# A nanobody against archaeal ribosomal protein eL18

An arginine sits between two isoleucines on the C-terminal strand of eL18, a protein of the archaeal large ribosomal subunit, placing a positive charge beside a hydrophobic patch. This is our target site. All structures here are predictions, and every outcome is computed from them rather than measured.

Target sequence: MKRTGPTNPELQGLITELRKRGIAHDAALWKRIALDLERPTRQRRVVNLSRISRYSQENDVVVIPGKVLGAGSLSHKLTISAYQFSNGAKEKIEQAGGKVVPLLDLSKDAPKGKTIRIIG

Starting nanobody: QVQLVESGGGSVQAGGSLRLSCAASGNTSSIKMMGWFRQAPGKEREGVAALITSDGTTYYADSVKGRFTVSLDNAKNTVYLQMNSLKPEDTALYYCAADPGPIMNWREQPNAFRYWGQGTQVTVSA

Backbone model:
């Protein structure tokens, strides 16, 4: 593992664990999320709610390899998991009947019978 | 909107090879994942192979690993499935699918893909 990635110990720990789960579980795409999170901060994904709404369907589980901002609105109920959320984004997600889940929790206990979609 | 058109299906003896093609048209720049699924009579649709369009990373079901190869020609917006060492168990209707976001549990959630072709039949005789 290269030390050229992020210096934040919590983010480094998250990246390491997601890589392990990408190898150990049939959810191999967790490795892709870890790779995206290794990007320099200015290149890390920033996604508005309007984009999430456009590319998701009701009751989807959405994974964002980066930060979710509260611009725009959600047209449906979603479970959203991301590295970071603005306060406005959390509020709007909950107002639409959805919920926010930490990436580590989702990678450990992904809900059965739900589509798990990456948006970035 | 994205349209997917499959070709290359047919009948072949066990041990033979076939190459399936899937040409994508329309708003293809929005597609982040493409894949092949199959459905045998009386069985549920199952994931066969998938590919991430931005870097070409591939994923395979264990039952086809080492025998099938998925690839993408970006210039033609066409995904291929090269099927070698075919077995009677590979007999199925094969579908091309695409989605604007990668689906992490794609093998367990085939119906979640947004765009689908009409399917092409592959029949492998003993």
């Amino acid at each position: 593992m290269k030390r050229t990635g992020p210096t934040n110990p919590e983010l480094q720990g998250l990246i390491t664990e997601l890589r392990k789960r990408g190898i150990a579980h049939d959810a191999a795409l967790w490795k892709r999320i870890a790779l995206d999170l290794e990007r320099p901060t200015r290149q890390r994904r920033v996604v508005n709610l309007s984009r999430i709404s456009r590319y998701s369907q009701e009751n989807d589980v959405v994974v964002i390899p980066g930060k979710v901002l509260g611009a725009g609105s959600l047209s449906h109920k979603l479970t959203i998991s991301a590295y970071q959320f603005s306060n406005g984004a959390k509020e709007k997600i909950e107002q639409a009947g959805g919920k926010v889940v930490p990436l580590l929790d989702l990678s450990k206990d992904a809900p059965k019978g739900k589509t798990i979609r990456i948006i970035g | 909107q994205v349209q997917l058109v499959e070709s290359g299906g047919g009948s072949v003896q066990a041990g033979g090879s076939l190459r399936l093609s899937c040409a994508a048209s329309g708003n293809t720049s929005s597609i982040k994942m493409m894949g092949w699924f199959r459905q045998a009579p009386g069985k549920e649709r199952e994931g066969v192979a998938a590919l991430i369009t931005s870097d070409g990373t591939t994923y395979y079901a264990d039952s086809v690993k080492g025998r099938f190869t998925v690839s993408l020609d970006n210039a033609k917006n066409t995904v291929y499935l090269q099927m070698n060492s075919l077995k009677p168990e590979d007999t199925a209707l094969y579908y091309c699918a695409a989605d604007p976001g990668p689906i992490m549990n794609w093998r367990e959630q085939p119906n979640a893909f947004r765009y689908w072709g009409q399917g092409t039949q592959v029949t492998v005789s003993a």

Numbering runs sequentially along each chain, without an antibody scheme. That arginine, target Arg117, forms a salt bridge with Asp99 in the binder's CDR3, while Pro102 and Met104 of the same loop pair backbone to backbone with target Ile118 and Ile116. CDR2 lies against the helix bearing target Arg32. Each step mutates the current lead, initially this starting nanobody.

## The CDR3 periphery and the CDR2 contact

The first step puts glutamate in place of Arg107, a CDR3 residue with no lasting target contact. The variant ranks worse. Glutamate finds no partner either, and binder Arg114 loses its hydrogen bond to the backbone of target Tyr55, so the effect is presumably indirect.

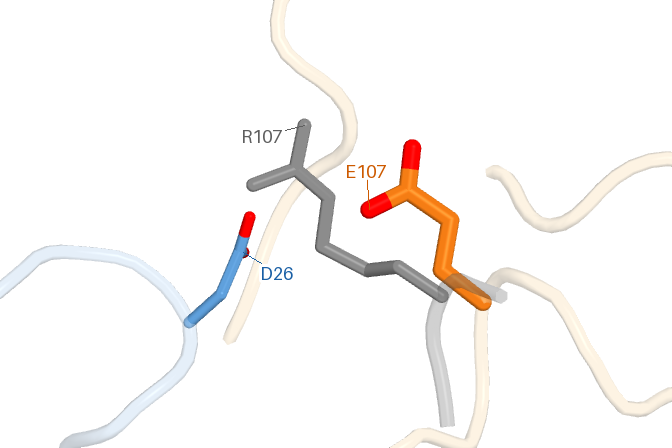
Glutamate in place of Arg107, with target Asp26; close-ups show old side chains gray, new ones orange and target residues blue. Each close-up shows one of several predicted models, with close polar atoms joined by dashes; a bond that most other predictions lack is treated as absent in the text.

Next comes glycine in place of Ser54, which grazes target Arg32 from CDR2. Predicted affinity falls. That light contact disappears, and glycine may also loosen the loop.

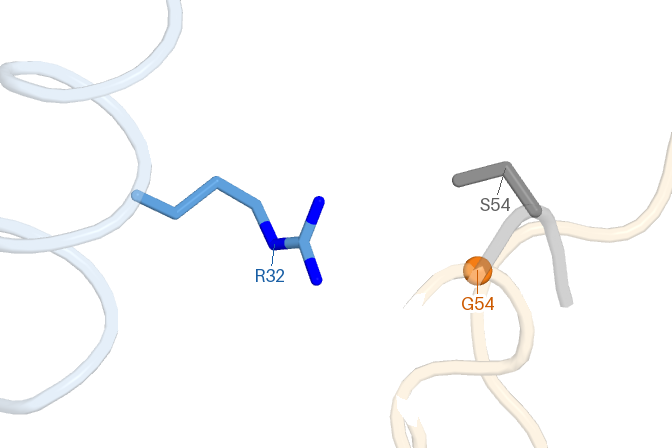
Glycine in place of Ser54, with target Arg32.

Serine in place of Ile52, which rests against target Arg32, comes with aspartate in place of nearby Ser54. The pair is far inferior by the score. No reliable binding arrangement emerges; losing isoleucine's packing may matter, but the mutations cannot be separated.

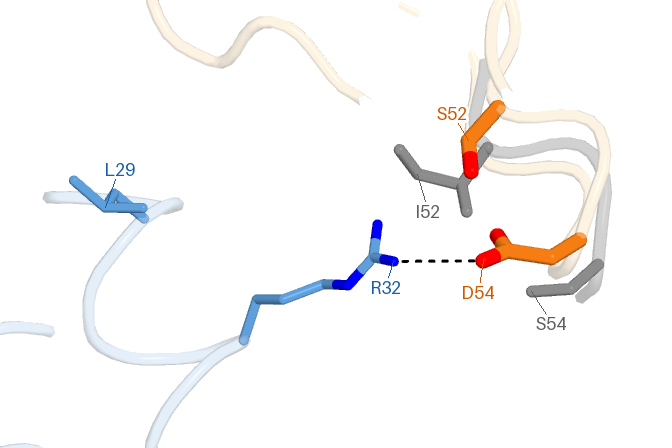
Serine and aspartate in place of Ile52 and Ser54, with target Leu29 and Arg32.

## CDR3 along the target strand

Leucine goes in place of Pro102, which lies against target Ile118 and pairs with its backbone. This comes out ahead in the prediction and becomes the current lead. Leucine keeps both interactions and reaches target Arg32, a plausible source of the gain. Binder Arg114 meanwhile shifts its hydrogen bond from the backbone of target Tyr55 to that of Arg54.

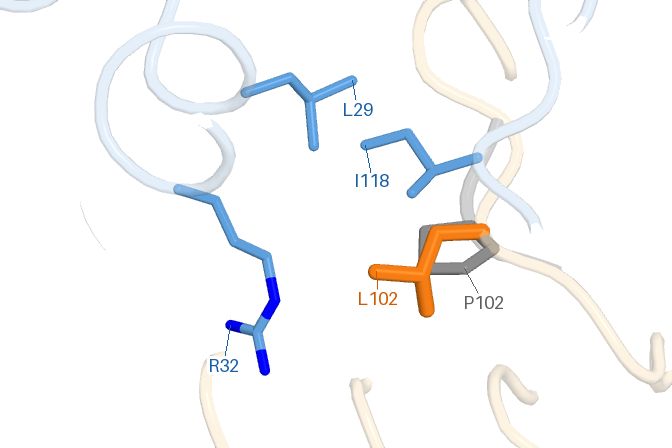
Leucine in place of Pro102, with target Leu29, Arg32 and Ile118.

The next step combines asparagine in place of Lys32, a CDR1 charge near target Arg51, with aspartate in place of Ile103, which leans on target Thr115 and Arg117. Predicted affinity falls sharply. The complex cannot be modelled with confidence; perhaps a charge within the strand-pairing segment costs more than any relief of repulsion returns.

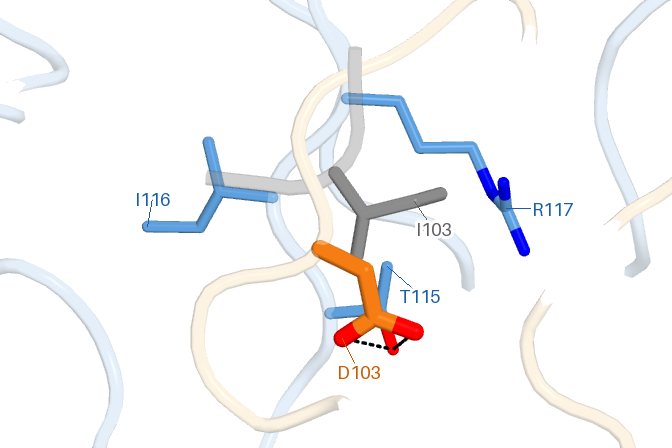
Aspartate in place of Ile103, with target Thr115, Ile116 and Arg117.

Threonine in place of Ile52, beside target Arg32, accompanies phenylalanine in place of Met104, which nestles among target Leu29, Trp30, Ile33, Ile116 and Ile118. The result ranks worse. Phenylalanine keeps the backbone bond but trades Trp30, Ile33 and Ile118 for target Ala27 and Ala28, suggesting that a rigid ring fits the pocket less deeply. Binder positions 52 and 102 also stop packing against target Arg32.

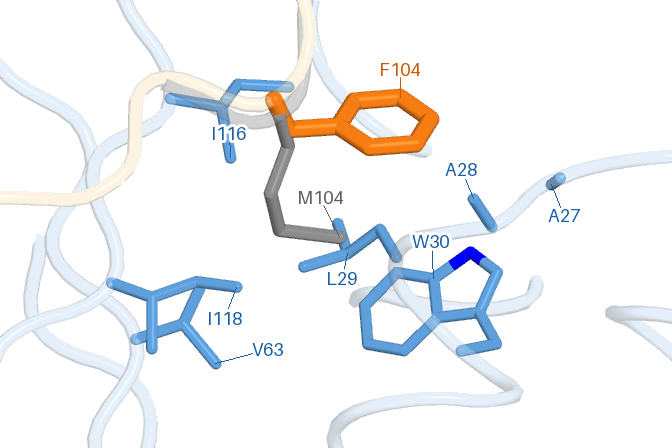
Phenylalanine in place of Met104, with target Ala27, Ala28, Leu29, Trp30, Ile116 and Ile118.

Glutamine in place of Ser54, at the edge of target Arg32, is paired with tyrosine in place of Ile103, against target Thr115 and Arg117. The design comes out far behind in the prediction. Glutamine brushes target Arg39 and Arg45, and tyrosine meets target Thr115 and Ile116. Binder Met104 and Asn105 lose their hydrogen bonds to Ile116, so the loop appears to be pushed off the strand.

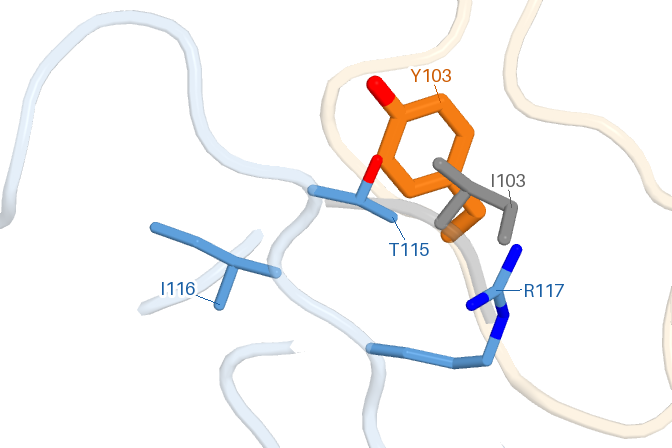
Tyrosine in place of Ile103, with target Thr115, Ile116 and Arg117.

Now threonine goes in place of Gly101, which only skims target Arg117 and Ile118, and arginine in place of Leu102, which contacts target Arg32 and Ile118. Predicted affinity rises, and both mutations enter the current lead. Threonine fits against target Tyr55, Arg117 and Ile119 and hydrogen-bonds to Arg117. Arginine keeps the strand pairing, forms a salt bridge with target Asp36 and bonds to the backbone of target Gly120. Together these gains seem to outweigh the nearby positive charges of target Arg32 and Arg45, and lost packing by binder Ile52 and Ile103.

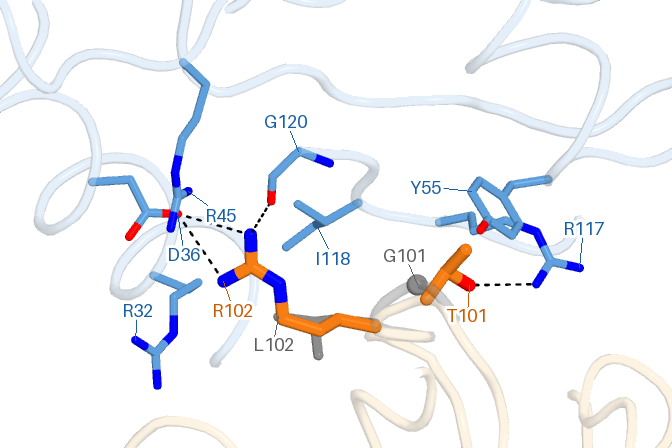
Threonine and arginine in place of Gly101 and Leu102, with target Asp36, Tyr55, Arg117, Ile118 and Gly120.

Isoleucine in place of Thr101, the hydrogen-bond partner of target Arg117, comes with threonine in place of Ile52, now only grazing target Arg32. This ranks far worse. Isoleucine still contacts target Tyr55 and Arg117 but lacks the hydroxyl for that bond, a likely cost. CDR2 may contribute too, since binder Thr52 and Thr57 both fail to engage Arg32.

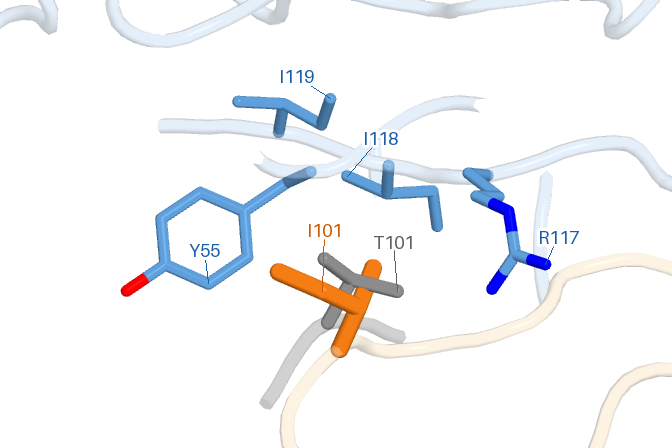
Isoleucine in place of Thr101, with target Tyr55, Arg117, Ile118 and Ile119.

## Around target Arg117 and the preceding loop

Asparagine in place of Asp99, the salt-bridge partner of target Arg117, is combined with proline in place of Ala112, which sits against target Thr115. The variant is far inferior by the score. Asparagine hardly reaches Arg117, proline makes no lasting contact, and binder Gln109 loses its hydrogen bonds. The missing charge pair is a likely cause, though proline could also distort CDR3.

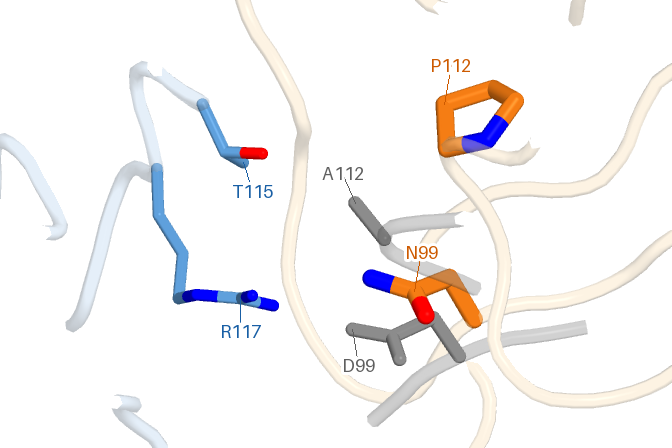
Asparagine and proline in place of Asp99 and Ala112, with target Thr115 and Arg117.

Two CDR3 amides change next: aspartate in place of Asn105, which bonds to the backbone of target Lys114 and Ile116, and histidine in place of Gln109, which bonds to target Gly113 and Thr115. Predicted affinity falls. Histidine finds the backbone of Lys114, but aspartate disengages, probably because it cannot donate hydrogen bonds to carbonyls.

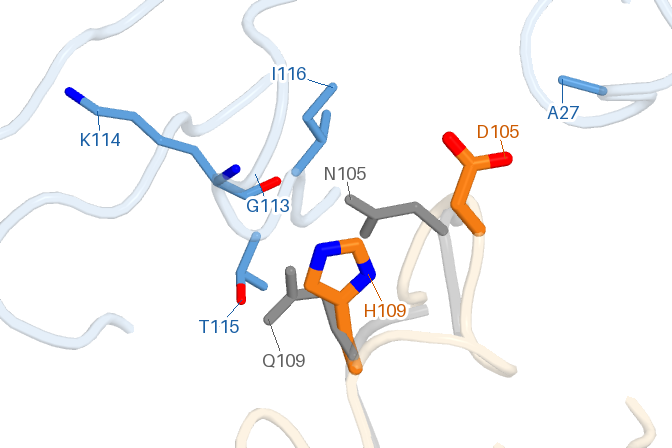
Aspartate and histidine in place of Asn105 and Gln109, with target Gly113, Lys114, Thr115 and Ile116.

Threonine in place of Gln109 alters just one of those amides, the one lying along target Gly113 to Thr115. The ranking is essentially unchanged, and the current lead stays. Threonine retains only packing against Thr115, so glutamine's hydrogen bonds appear dispensable.

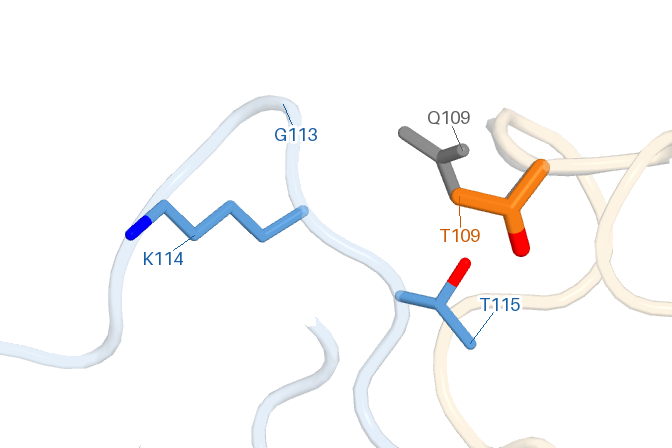
Threonine in place of Gln109, with target Gly113, Lys114 and Thr115.

Three mutations come together: proline in place of Arg102, the partner of target Asp36; histidine in place of Gln109, beside target Thr115; and glutamate in place of binder Arg114, which brushes target Arg54 and Tyr55. They come out far behind in the prediction. Proline keeps the strand pairing without reaching target Asp36 or Gly120, histidine bonds to the backbone of target Lys112, and glutamate has no stable partner. The cost may be shared.

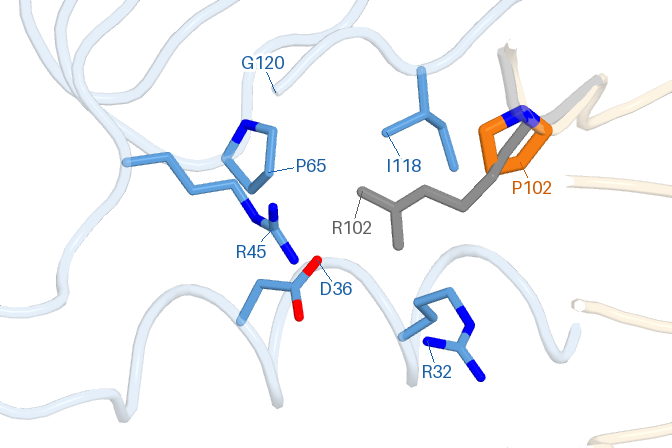
Proline in place of Arg102, with target Arg32, Asp36, Arg45, Ile118 and Gly120.

Aspartate goes in place of Ala112, whose methyl group meets target Thr115. Predicted affinity falls steeply. The model offers no dependable placement, suggesting that this spot cannot accommodate a larger, charged group, even with target Arg117 nearby.

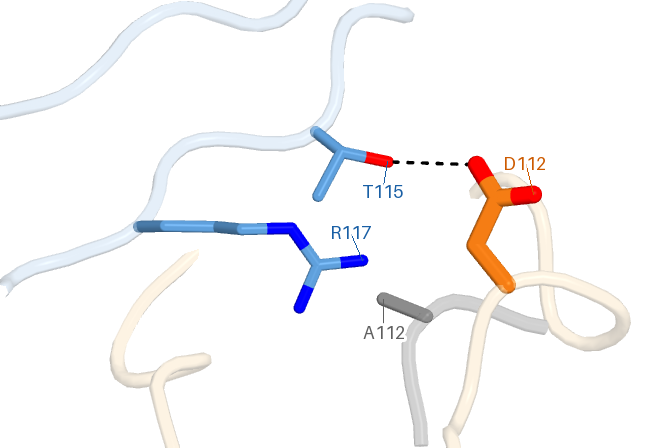
Aspartate in place of Ala112, with target Thr115 and Arg117.

## Target Tyr55 and the hydrophobic pocket

Isoleucine in place of Pro100 and asparagine in place of Thr101 change two neighbours of target Tyr55, alongside leucine in place of Gln109, by target Thr115. The combination ranks far worse. Isoleucine scarcely meets Tyr55, while asparagine loses both that ring and the hydrogen bond to target Arg117. Leucine still lies along the target loop, so suspicion falls mainly on the losses around position 101.

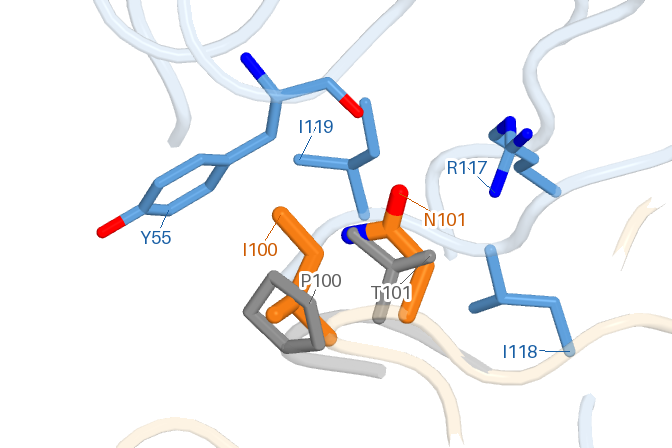
Isoleucine and asparagine in place of Pro100 and Thr101, with target Tyr55, Arg117, Ile118 and Ile119.

Another step puts leucine in place of pocket-filling Met104, tyrosine in place of Asn105, which bonds to the target backbone, and aspartate in place of binder Arg114, lightly touching target Arg54 and Tyr55. By the score this is far inferior. No trustworthy complex results, though a bulky ring would be unlikely to reproduce asparagine's bonds.

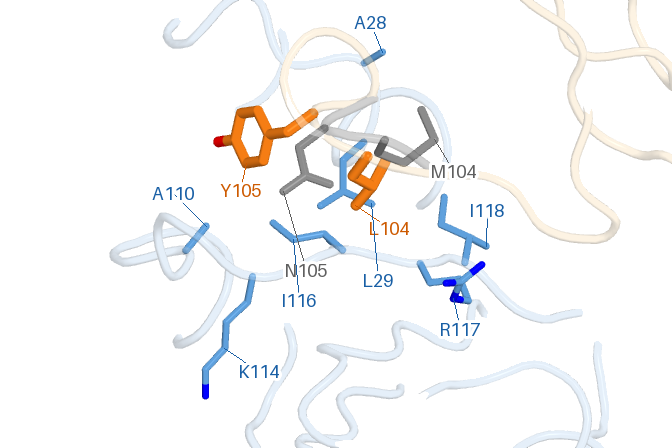
Leucine and tyrosine in place of Met104 and Asn105, overlaid on the earlier pose, with target Leu29, Lys114, Ile116 and Ile118.

Leucine in place of Arg102, which pairs with target Asp36, accompanies arginine in place of Met104, which contacts target Ala28, Leu29 and Ile118. The variant ranks far worse. Its placement is uncertain, but since leucine has already served at 102, a charge in the hydrophobic pocket is the likelier cause.

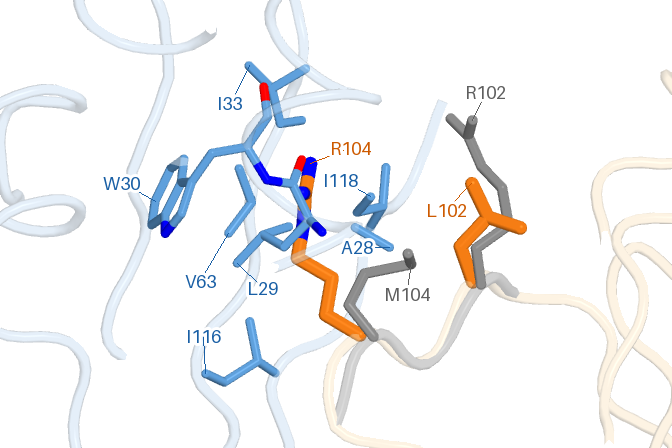
Leucine and arginine in place of Arg102 and Met104, overlaid on the earlier pose, with target Leu29, Trp30, Val63, Ile116 and Ile118.

Isoleucine goes in place of three residues: Thr28, in CDR1 and without lasting target contact; Pro100, against target Tyr55; and Arg102, which engages target Asp36, Ile118 and Gly120. The design is superior by the score and becomes the current lead. Ile28 remains unengaged, Ile100 keeps the Tyr55 contact, and Ile102 keeps only the interactions with Ile118. Binder Ile52, Ile103 and Met104 gain packing against target Arg32, Thr115 and Val63, respectively. Closer packing and less repulsion may outweigh the lost salt bridge, though no single mutation can take the credit.

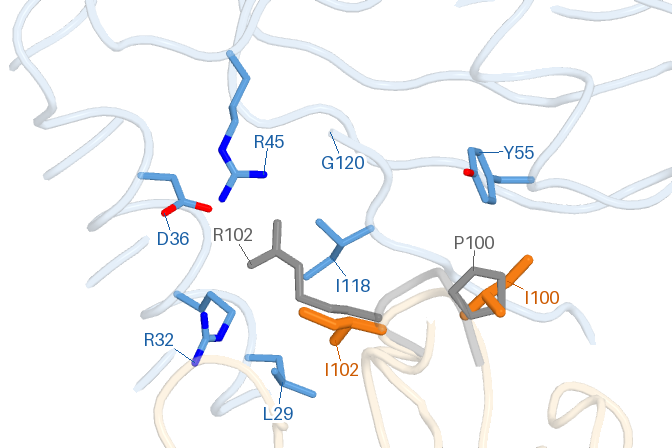
Isoleucine in place of Pro100 and Arg102, with target Arg32, Asp36, Arg45, Tyr55 and Ile118.

## The whole interface

The best design overall carries Ile28, Ile100, Thr101 and Ile102, and ranks far better than the start.

Its sequence: QVQLVESGGGSVQAGGSLRLSCAASGNISSIKMMGWFRQAPGKEREGVAALITSDGTTYYADSVKGRFTVSLDNAKNTVYLQMNSLKPEDTALYYCAADITIIMNWREQPNAFRYWGQGTQVTVSA

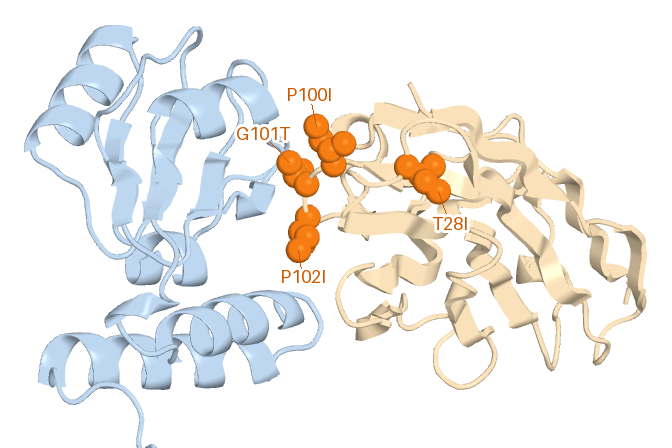
The final complex, target pale blue and binder pale orange, with side chains that differ from the start as orange spheres.

The predictions favor a CDR3 that pairs with the backbone of target Ile118 and Ile116 through binder positions 102 and 104. Around that pairing they favor flexible methionine at 104 for the pocket, aspartate at 99 and threonine at 101 for target Arg117, isoleucine at 103, a hydrogen-bond donor like asparagine at 105, and small alanine at 112. In CDR2 they favor keeping Ile52, Ser54 and Asp55 around target Arg32. Many of these preferences rest on combined mutations, and that for Asp55 on contacts alone.

There is more freedom at binder position 102, where leucine, arginine and isoleucine all appear in leads, at 100, which takes proline or isoleucine, and at 109. The predictions disfavor charge or a rigid ring at 103 and 104, and aspartate at 112. Although the site is rich in positive charge, every variant with a new acidic residue ranks worse, so fit and backbone hydrogen bonding look like better guides than net charge.